Researcher: The chemical problem is how to cover a patch where oily side chains on helices lie beside a loop carrying lysines, a histidine and exposed backbone. The target is Ribonuclease 3 from Bacteroidota, possibly a single domain of it, and the binder is a 64-residue minibinder.

Target sequence: MKKKFGVHPVNQKLYLEAITHSSYKNIENSQYDNERLEFLGDAFISLAVANYLFKVYPDKNEGYLTQLRAKIVSRESLNKIGEDIGLQNFILYQKSSNNYKSLVGNTFEALYGAILMDIGMEKAQKSIEEFILKSQINIDQIKEENRDYKSELLMLFQKKRTAIVFKTIKIDHVHQEVKFSSEVFSNGKSIGKGIGSSKKAAEQDACRVVLSAT

Starting design: METIEEIRAKIAELLEEVNSPVLKAKFAIYLIFVDPDGDDAEEAKESLRELLREVEEERRKERQ

Here is the predicted structure of the unmutated complex.
């Protein structure tokens, strides 16, 4: 990976602190574990993402921006980003204890706390934008997953003054995986069909299919 | 002094002789973070020289 955070560490002690979990009792500077940097980094990442989304999507309402930000900075997202860059291999922690579910994501947040302290807000914001938002996540895919196809289709057909009806049924599967099929009707005519692991997911998929055809 | 690539190669060589998780972690952080073609190349080189000194000192201590 040629381009990473786009950051040159100036104060190396901040970054050593950021990768030091509180369980690592063999380090002389235990007073500098990553918990305070994690606190700072959590707030900063959320702000930096919100700042970017506010500027890039000026026509999207608050609800949309809030949900998009939440997906981008979720525990799962930050853990994945950290794992993809191999952060788990560098964290200083006590391996004899229980597996730490949030270890990688928390350390990733602490790294951005260190970046903020080391190089300042402007350069740290740019790093968030270039590394996270443009490189590590597929924001277009997240936007698509954030779409509410059912609400979109209902709004479209409300404009047409035409009702739509869903027929959603459970379907059998060879290996006991539960699946649902949902079919959308307008004036008694089938206009699309979808499949999902839940009734809601099948209906969303059916609506997605109808919207793609129109 | 030496190029960034020469300093990195020396650190990697010496770290194979040193038993220090902290120094290995410091080097790995540098490799993850730093773009060698970036605007801060002189700061990068100074940070690497500092790390090289730490690794050399640790190697010296372990050989005693």

How do they meet?

Modeller: Every structure and every effect on binding here is a computational prediction, not a measurement. The binder's second helix lies against the patch: its Val22 rests on target Leu16, Ala25 on Leu92, Ala28 on Phe90, Ile29 on Tyr15 and Ile19, and Ile32 on Phe5 and Phe90. Binder Phe33 sits among target Phe5, Val7, Pro9, Tyr15, Leu111 and Ile115. From the third helix, Asp40 and Glu43 meet target His8.

Researcher: Each trial makes substitutions in the binder's parent sequence, meaning the best design so far. Is the Ala44His variant a stronger binder?

Modeller: No, it is predicted to bind about as well. Ala44, in the third helix, only grazes target His8, and the larger histidine does no more. Elsewhere, binder Val22 loses its packing on target Leu16. The parent sequence stays.

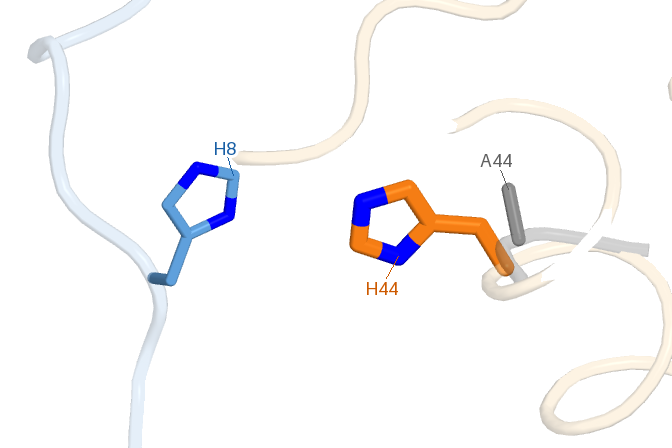
Ala44His near target His8, with the old binder laid onto the new pose; close-ups show the old side chain in gray, the new one in orange and target residues in blue. The close-ups each come from a single predicted structure, whose polar contacts are dashed; a bond that most other predictions lack is treated as absent in the text.

Researcher: Does Asp37Ala sacrifice binding strength?

Modeller: No, predicted strength is preserved. Neither residue makes a lasting target contact from this binder loop, so the negative charge appears dispensable. With nothing gained, Asp37 stays.

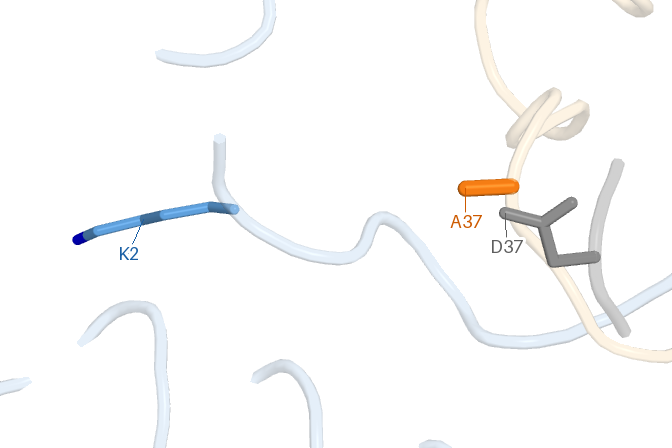
Asp37Ala, shown with target Lys2.

Researcher: What does Ala44Ser do to affinity?

Modeller: It has no discernible computed effect and is not kept. Serine adds a hydroxyl but, like alanine and histidine, merely brushes target His8. This position seems too peripheral for these changes to matter.

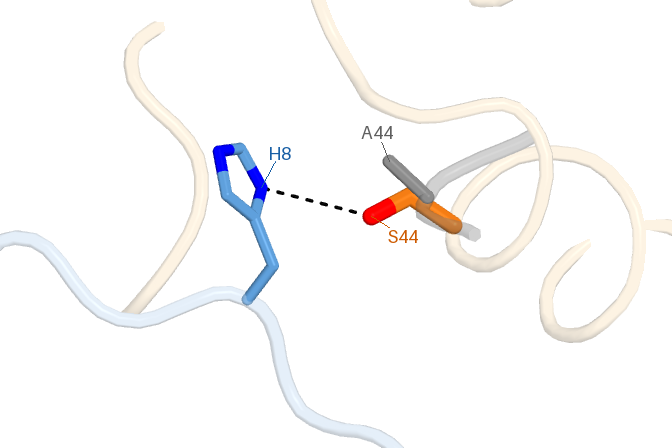
Ala44Ser, shown with target His8.

Researcher: Is Glu43Tyr expected to enhance or reduce affinity?

Modeller: It is expected to do neither. Glutamate lies against target His8, whereas tyrosine hydrogen-bonds to the backbone of target Pro9. One contact replaces another in what looks like an even trade, and Glu43 remains.

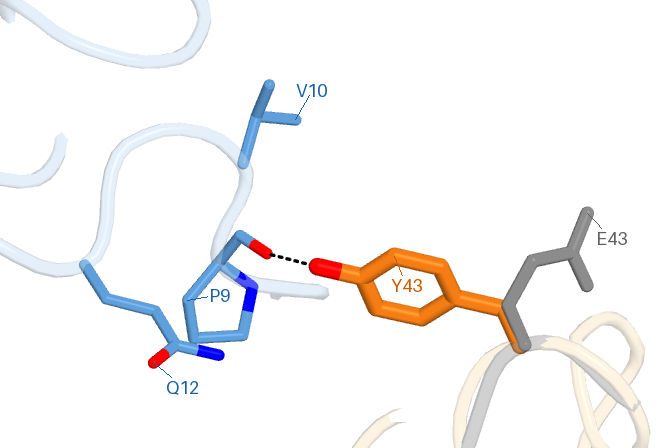
Glu43Tyr with target Pro9, Val10 and Gln12, the old binder laid onto the new pose.

Researcher: Would you call Ala25Ser, Ala28Lys, Ile29Gln and Asp37Glu together a gain, a loss or neutral?

Modeller: A predicted loss, so the set is dropped. The variant has no reliable placement on the target. In the parent sequence, Ala25, Ala28 and Ile29 cover target Leu92, Phe90, Tyr15 and Ile19, while Asp37 is out of contact. Burying polar or charged groups against that oily surface probably costs them water without supplying partners, but no single substitution can be blamed.

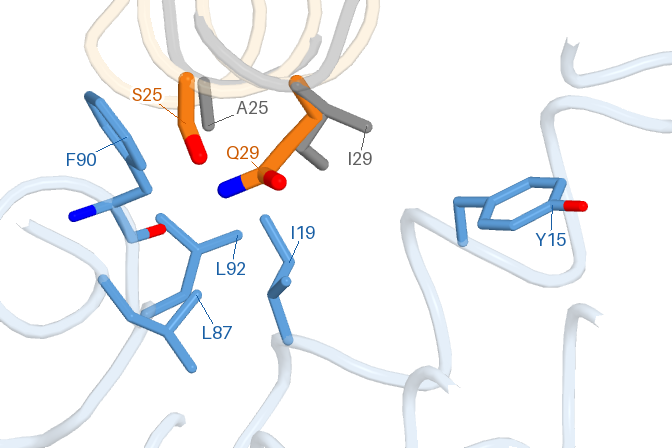
Ile29Gln and Ala25Ser with target Tyr15, Ile19, Leu87, Phe90 and Leu92, the variant laid onto the earlier design's pose.

Researcher: Does Ser47Gly make a stronger binder?

Modeller: No, it is modelled to bind about as well. Ser47, in the third helix, lightly touches target His8, Pro9 and Gln12, and glycine retains only the touch on Gln12. Those glancing contacts apparently contribute little. The parent sequence is unchanged.

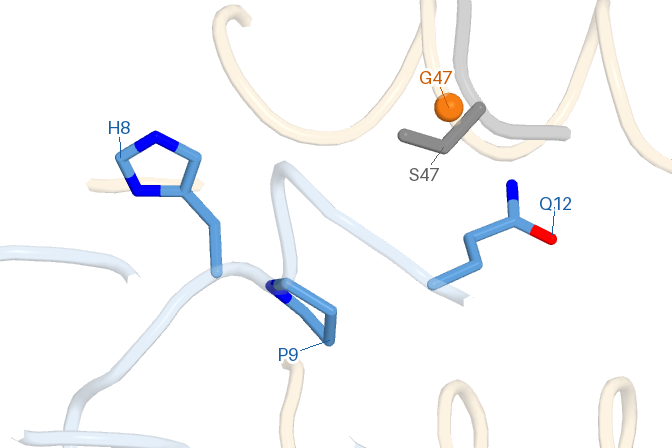
Ser47Gly, shown with target His8, Pro9 and Gln12.

Researcher: Is any strength sacrificed by Ala25Met?

Modeller: Yes, predicted strength falls, and alanine stays. Its methyl group rests on target Leu92, whereas with methionine the binding arrangement becomes uncertain. Both residues are nonpolar, so size is the likely problem: the second helix may lie too close to the target here to admit a long side chain.

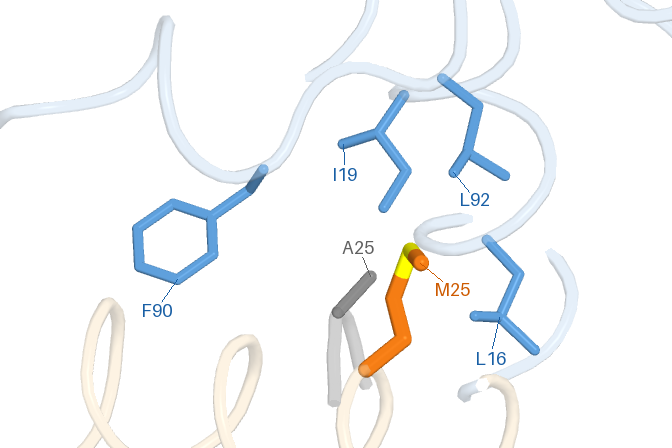
Ala25Met, shown with target Leu16, Ile19, Phe90 and Leu92.

Researcher: Evaluate the effect of Asp40Ser on affinity.

Modeller: No discernible effect is predicted. Serine lies against target His8 just as aspartate does, which suggests this third-helix contact needs no negative charge. Asp40 is retained.

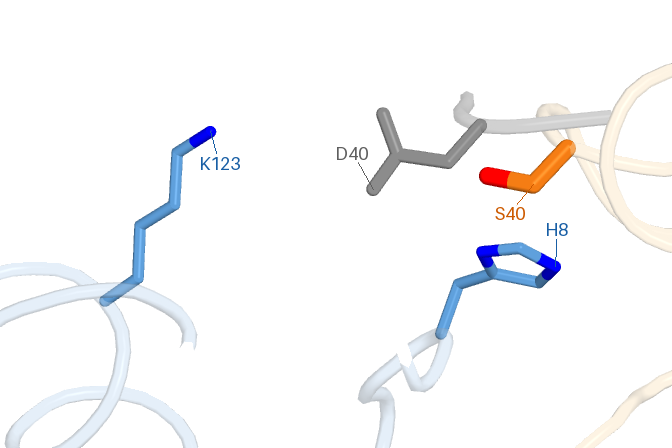
Asp40Ser, shown with target His8 and Lys123.

Researcher: Should Val22Ser, Lys26Phe, Ile32Glu and Ser47Thr together enhance affinity or reduce it?

Modeller: The expectation is neither. Ser22 only skims target Leu16 and Leu92, giving up valine's packing on Leu16. Glu32 keeps target Phe90 but loses Phe5, and binder Ile29 comes off target Tyr15. In return, Phe26 covers target Gln12, Tyr15 and Leu16, where lysine just grazed Leu16. Thr47 turns a light touch into a hydrogen bond to the target's Pro9 backbone, and binder Tyr30 settles against that proline. Gains and losses may cancel, and the set is not adopted.

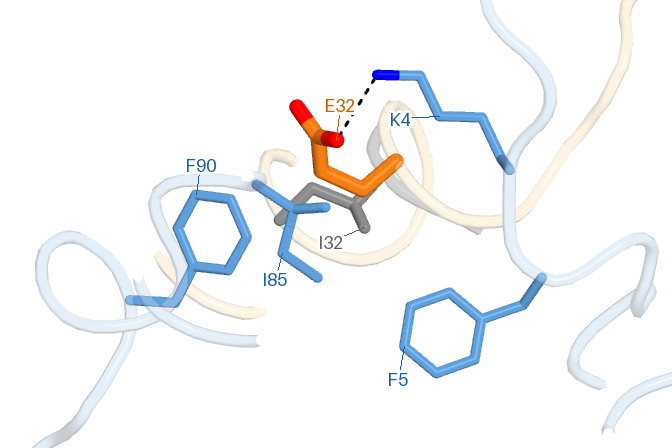
Ile32Glu, shown with target Lys4, Phe5, Ile85 and Phe90.

Researcher: And Lys26Ile alone: gain, loss or neutral?

Modeller: A computed loss, so lysine stays. Lys26 makes only slight contact with target Leu16, yet the isoleucine variant has no dependable pose. The contacts don't explain this. Phenylalanine was accommodated here alongside other changes, so isoleucine's branching close to the backbone is a more plausible cause than its oiliness.

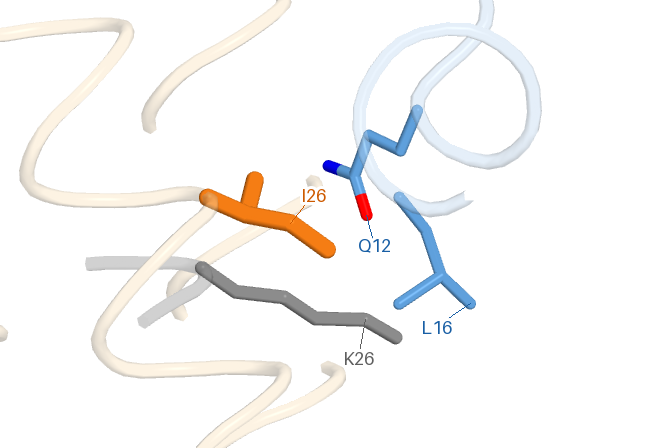
Lys26Ile, shown with target Gln12 and Leu16.

Researcher: Is the Phe33Met variant a stronger binder?

Modeller: Yes, it is predicted to be far stronger, and it becomes the parent sequence. Methionine fills the same target pocket of Phe5, Val7, Pro9, Tyr15, Leu111 and Ile115. What is new is backbone-to-backbone hydrogen bonding: binder Met33 pairs with target Gly6 and Val7, and binder Ile32 with target Phe5. A slender, flexible side chain probably lets the end of the second helix settle against the target's loop more closely than a rigid ring allows, while keeping the pocket filled.

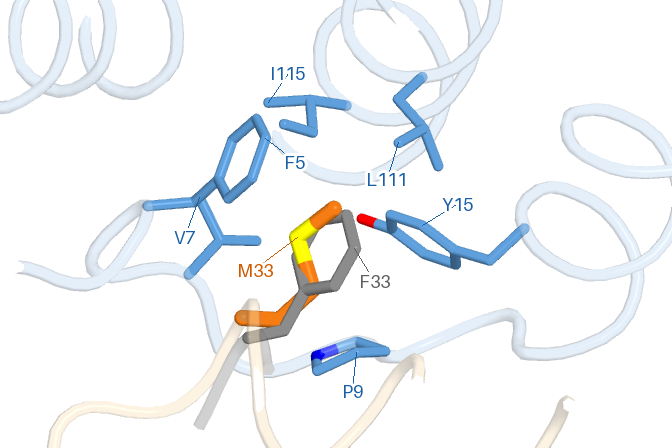
Phe33Met, shown with target Phe5, Val7, Pro9, Tyr15, Leu111 and Ile115.

Researcher: Do Ala28Phe, Met33Thr, Ala44Tyr and Ser47Leu together sacrifice strength?

Modeller: Yes, a great deal in the prediction, and they are discarded. No convincing complex emerges. Threonine is probably too short for methionine's pocket, and a ring at position 28 may crowd target Phe90. Leucine cannot make the hydrogen bond that Ser47 now donates to or accepts from target His8, and tyrosine adds bulk where Ala44 grazed that histidine. Their shares of the loss cannot be separated.

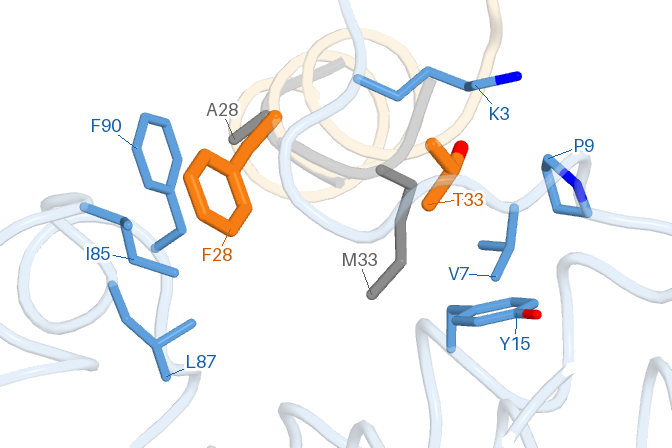
Met33Thr and Ala28Phe, shown with target Lys3, Val7, Pro9, Tyr15, Ile85, Leu87 and Phe90.

Researcher: How do Pro21Glu, Ala25Val, Leu31Val and Pro36Arg together affect affinity?

Modeller: Predicted affinity drops sharply, and the parent sequence stands. Glu21 loses proline's light touch on target Tyr24 and Leu92, and Arg36, in a loop, loses the one on target Lys4. Val31 keeps the backbone hydrogen bond to Lys4. Val25 presses on target Leu16, where alanine skimmed Ile19, Phe90 and Leu92.

Binder Tyr30 gains packing on target Pro9, and binder Asp35 bonds to the target's Lys4 backbone. However, the binder loses Val22's contact with Leu16, Met33's with Leu111, and Ile32's backbone bond with Phe5. The helix seems to have shifted, perhaps through extra bulk at position 25, though removing the prolines could also matter.

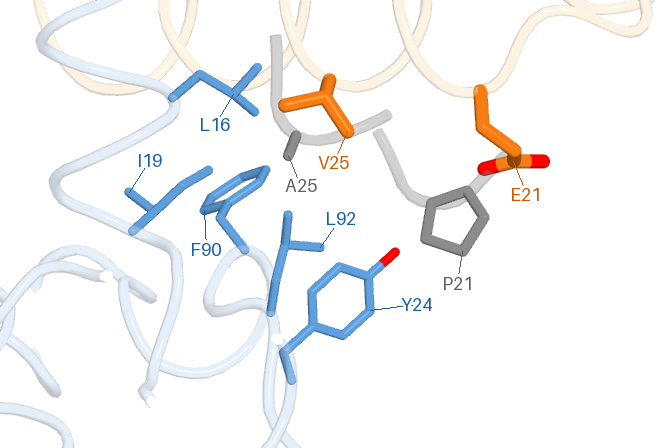
Ala25Val and Pro21Glu, shown with target Leu16, Ile19, Tyr24, Phe90 and Leu92.

Researcher: Is Asp39Glu expected to be enhancing or reducing?

Modeller: It is expected to be enhancing, and Glu39 joins the parent sequence. Neither acid holds a steady target contact from this loop, so its own contacts offer no explanation. Elsewhere, binder Tyr30 now packs against target Pro9 and hydrogen-bonds to its backbone, and binder Asp35 meets target Lys4, while binder Glu43 eases off target His8. The longer side chain may act indirectly, by adjusting the loop.

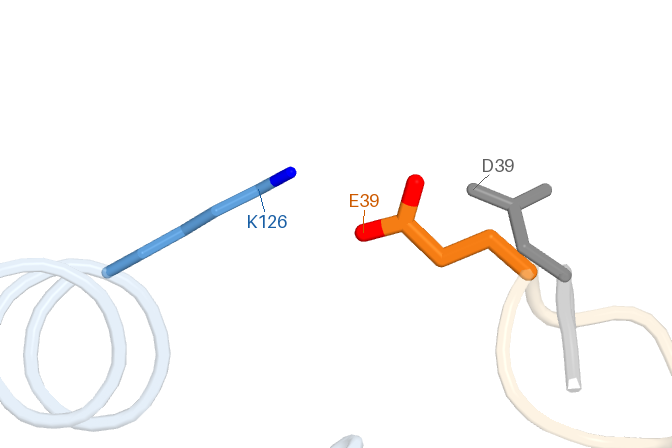
Asp39Glu, shown with target Lys126.

Researcher: How would you label Glu54Ser: gain, loss or neutral?

Modeller: A modelled loss, and Glu54 stays. From the third helix, glutamate just reaches target Gln12, while serine makes no steady contact. Binder Tyr30 also loses both its packing and its hydrogen bond at target Pro9. Glutamate may help hold this edge of the interface in position despite its slight direct contact.

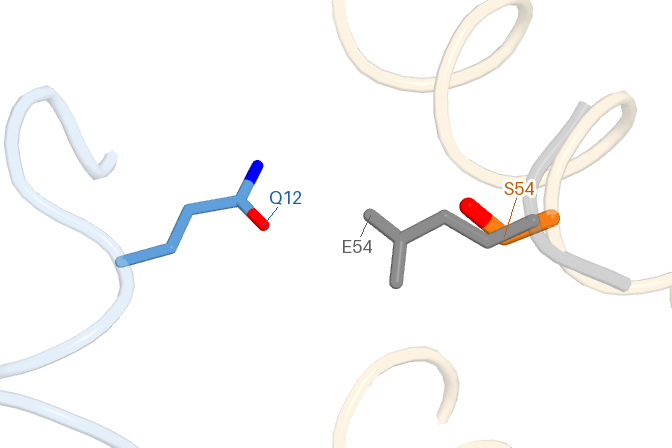
Glu54Ser, shown with target Gln12.

Researcher: Do Ala25Gly, Ala28Gly, Glu43Pro and Ser47Asp together give a stronger binder?

Modeller: Yes, stronger by prediction, and all four enter the parent sequence. Gly25 still skims target Ile19 and Phe90 but no longer Leu92, and Gly28 only brushes the Phe90 that alanine rested on. Pro43 packs against target His8, which glutamate was grazing. Asp47 keeps serine's hydrogen bond to His8 and adds one to target Gln12.

Binder Val22 also gains target Tyr24, and binder Asp40 gains target Val7. On the other side, binder Tyr30 loses its bond to the target's Pro9 backbone, and binder Arg8 comes near the like-charged target Lys4. The glycines may let the helix lie closer while aspartate secures the polar edge, but the credit belongs to the set.

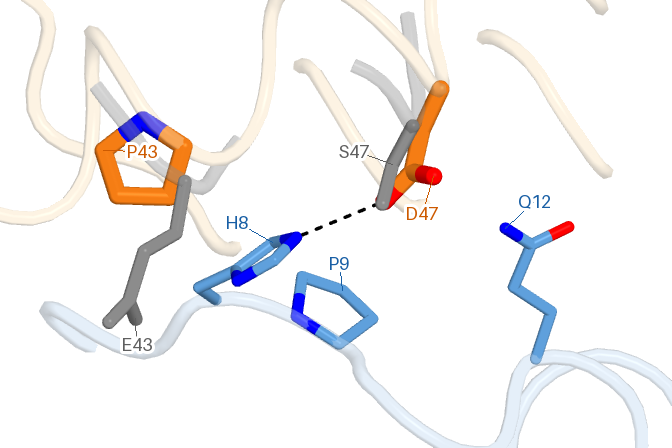
Ser47Asp and Glu43Pro, shown with target His8, Pro9 and Gln12.

Researcher: Do Lys26Glu, Tyr30Met, Met33Ser and Asp35Asn together cost binding strength?

Modeller: Yes, the predicted cost is large, and they are not kept. The variant cannot be placed with confidence. In the parent sequence, Lys26 rests on target Leu16, Tyr30 lies on target Pro9 and Gln12 and hydrogen-bonds to the latter, and Asp35 meets target Lys4. These substitutions reverse a charge, remove a hydroxyl-bearing ring and neutralize an acid beside a lysine. Serine at position 33 would also leave the oily pocket largely empty, a likely contributor that this trial does not isolate.

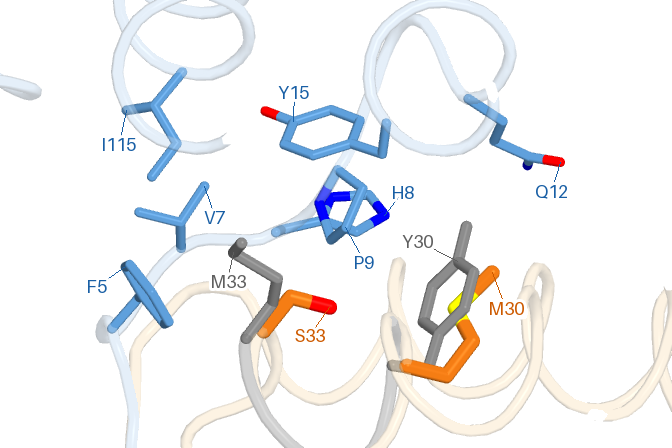
Met33Ser and Tyr30Met with target Phe5, Val7, His8, Pro9, Gln12, Tyr15 and Ile115, the variant laid onto the earlier design's pose.

Researcher: Which design is best overall?

Modeller: The one carrying Ala25Gly, Ala28Gly, Phe33Met, Asp39Glu, Glu43Pro and Ser47Asp. It is predicted to bind far better than the starting design, with a confidently modelled interface.

Final design: METIEEIRAKIAELLEEVNSPVLKGKFGIYLIMVDPDGEDAEPAKEDLRELLREVEEERRKERQ

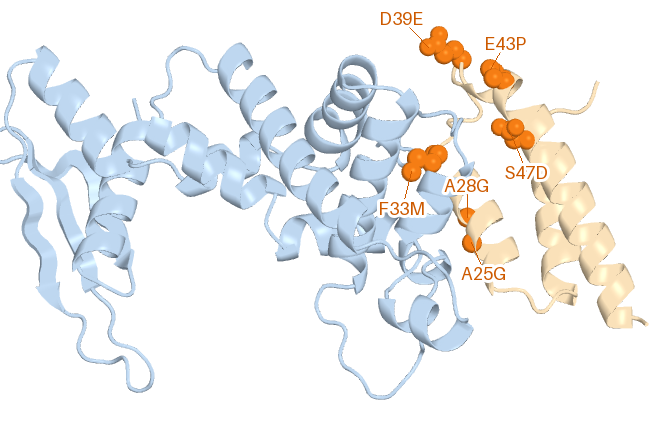
The whole final complex, with the target in pale blue, the binder in pale orange and the side chains that differ from the start as orange spheres.

Researcher: So what does this target want from a binder?

Modeller: The predictions favor a close-lying helix with a flexible, nonpolar methionine at binder position 33, filling the pocket around target Val7, Pro9 and Tyr15. Beside it, the backbone of binder residues 31 to 33 hydrogen-bonds to the target's loop from Lys4 to Val7. Binder Val22, Ile29 and Ile32 cover the remaining oily surface, while positions 25 and 28 do best very small.

At the polar edge, the favored arrangement has binder Tyr30 on target Pro9 and Gln12, Pro43 on His8, and Asp47 bonding to His8 and Gln12. Binder Glu39 and Glu54 seem to help indirectly, whereas single changes at positions 37, 40 and 44 make little difference.

The predictions argue against bulk at binder position 25 and isoleucine at 26. Less certainly, because these come only in combinations, they also disfavor large residues at 28, a polar residue at 29 and short polar side chains at 33.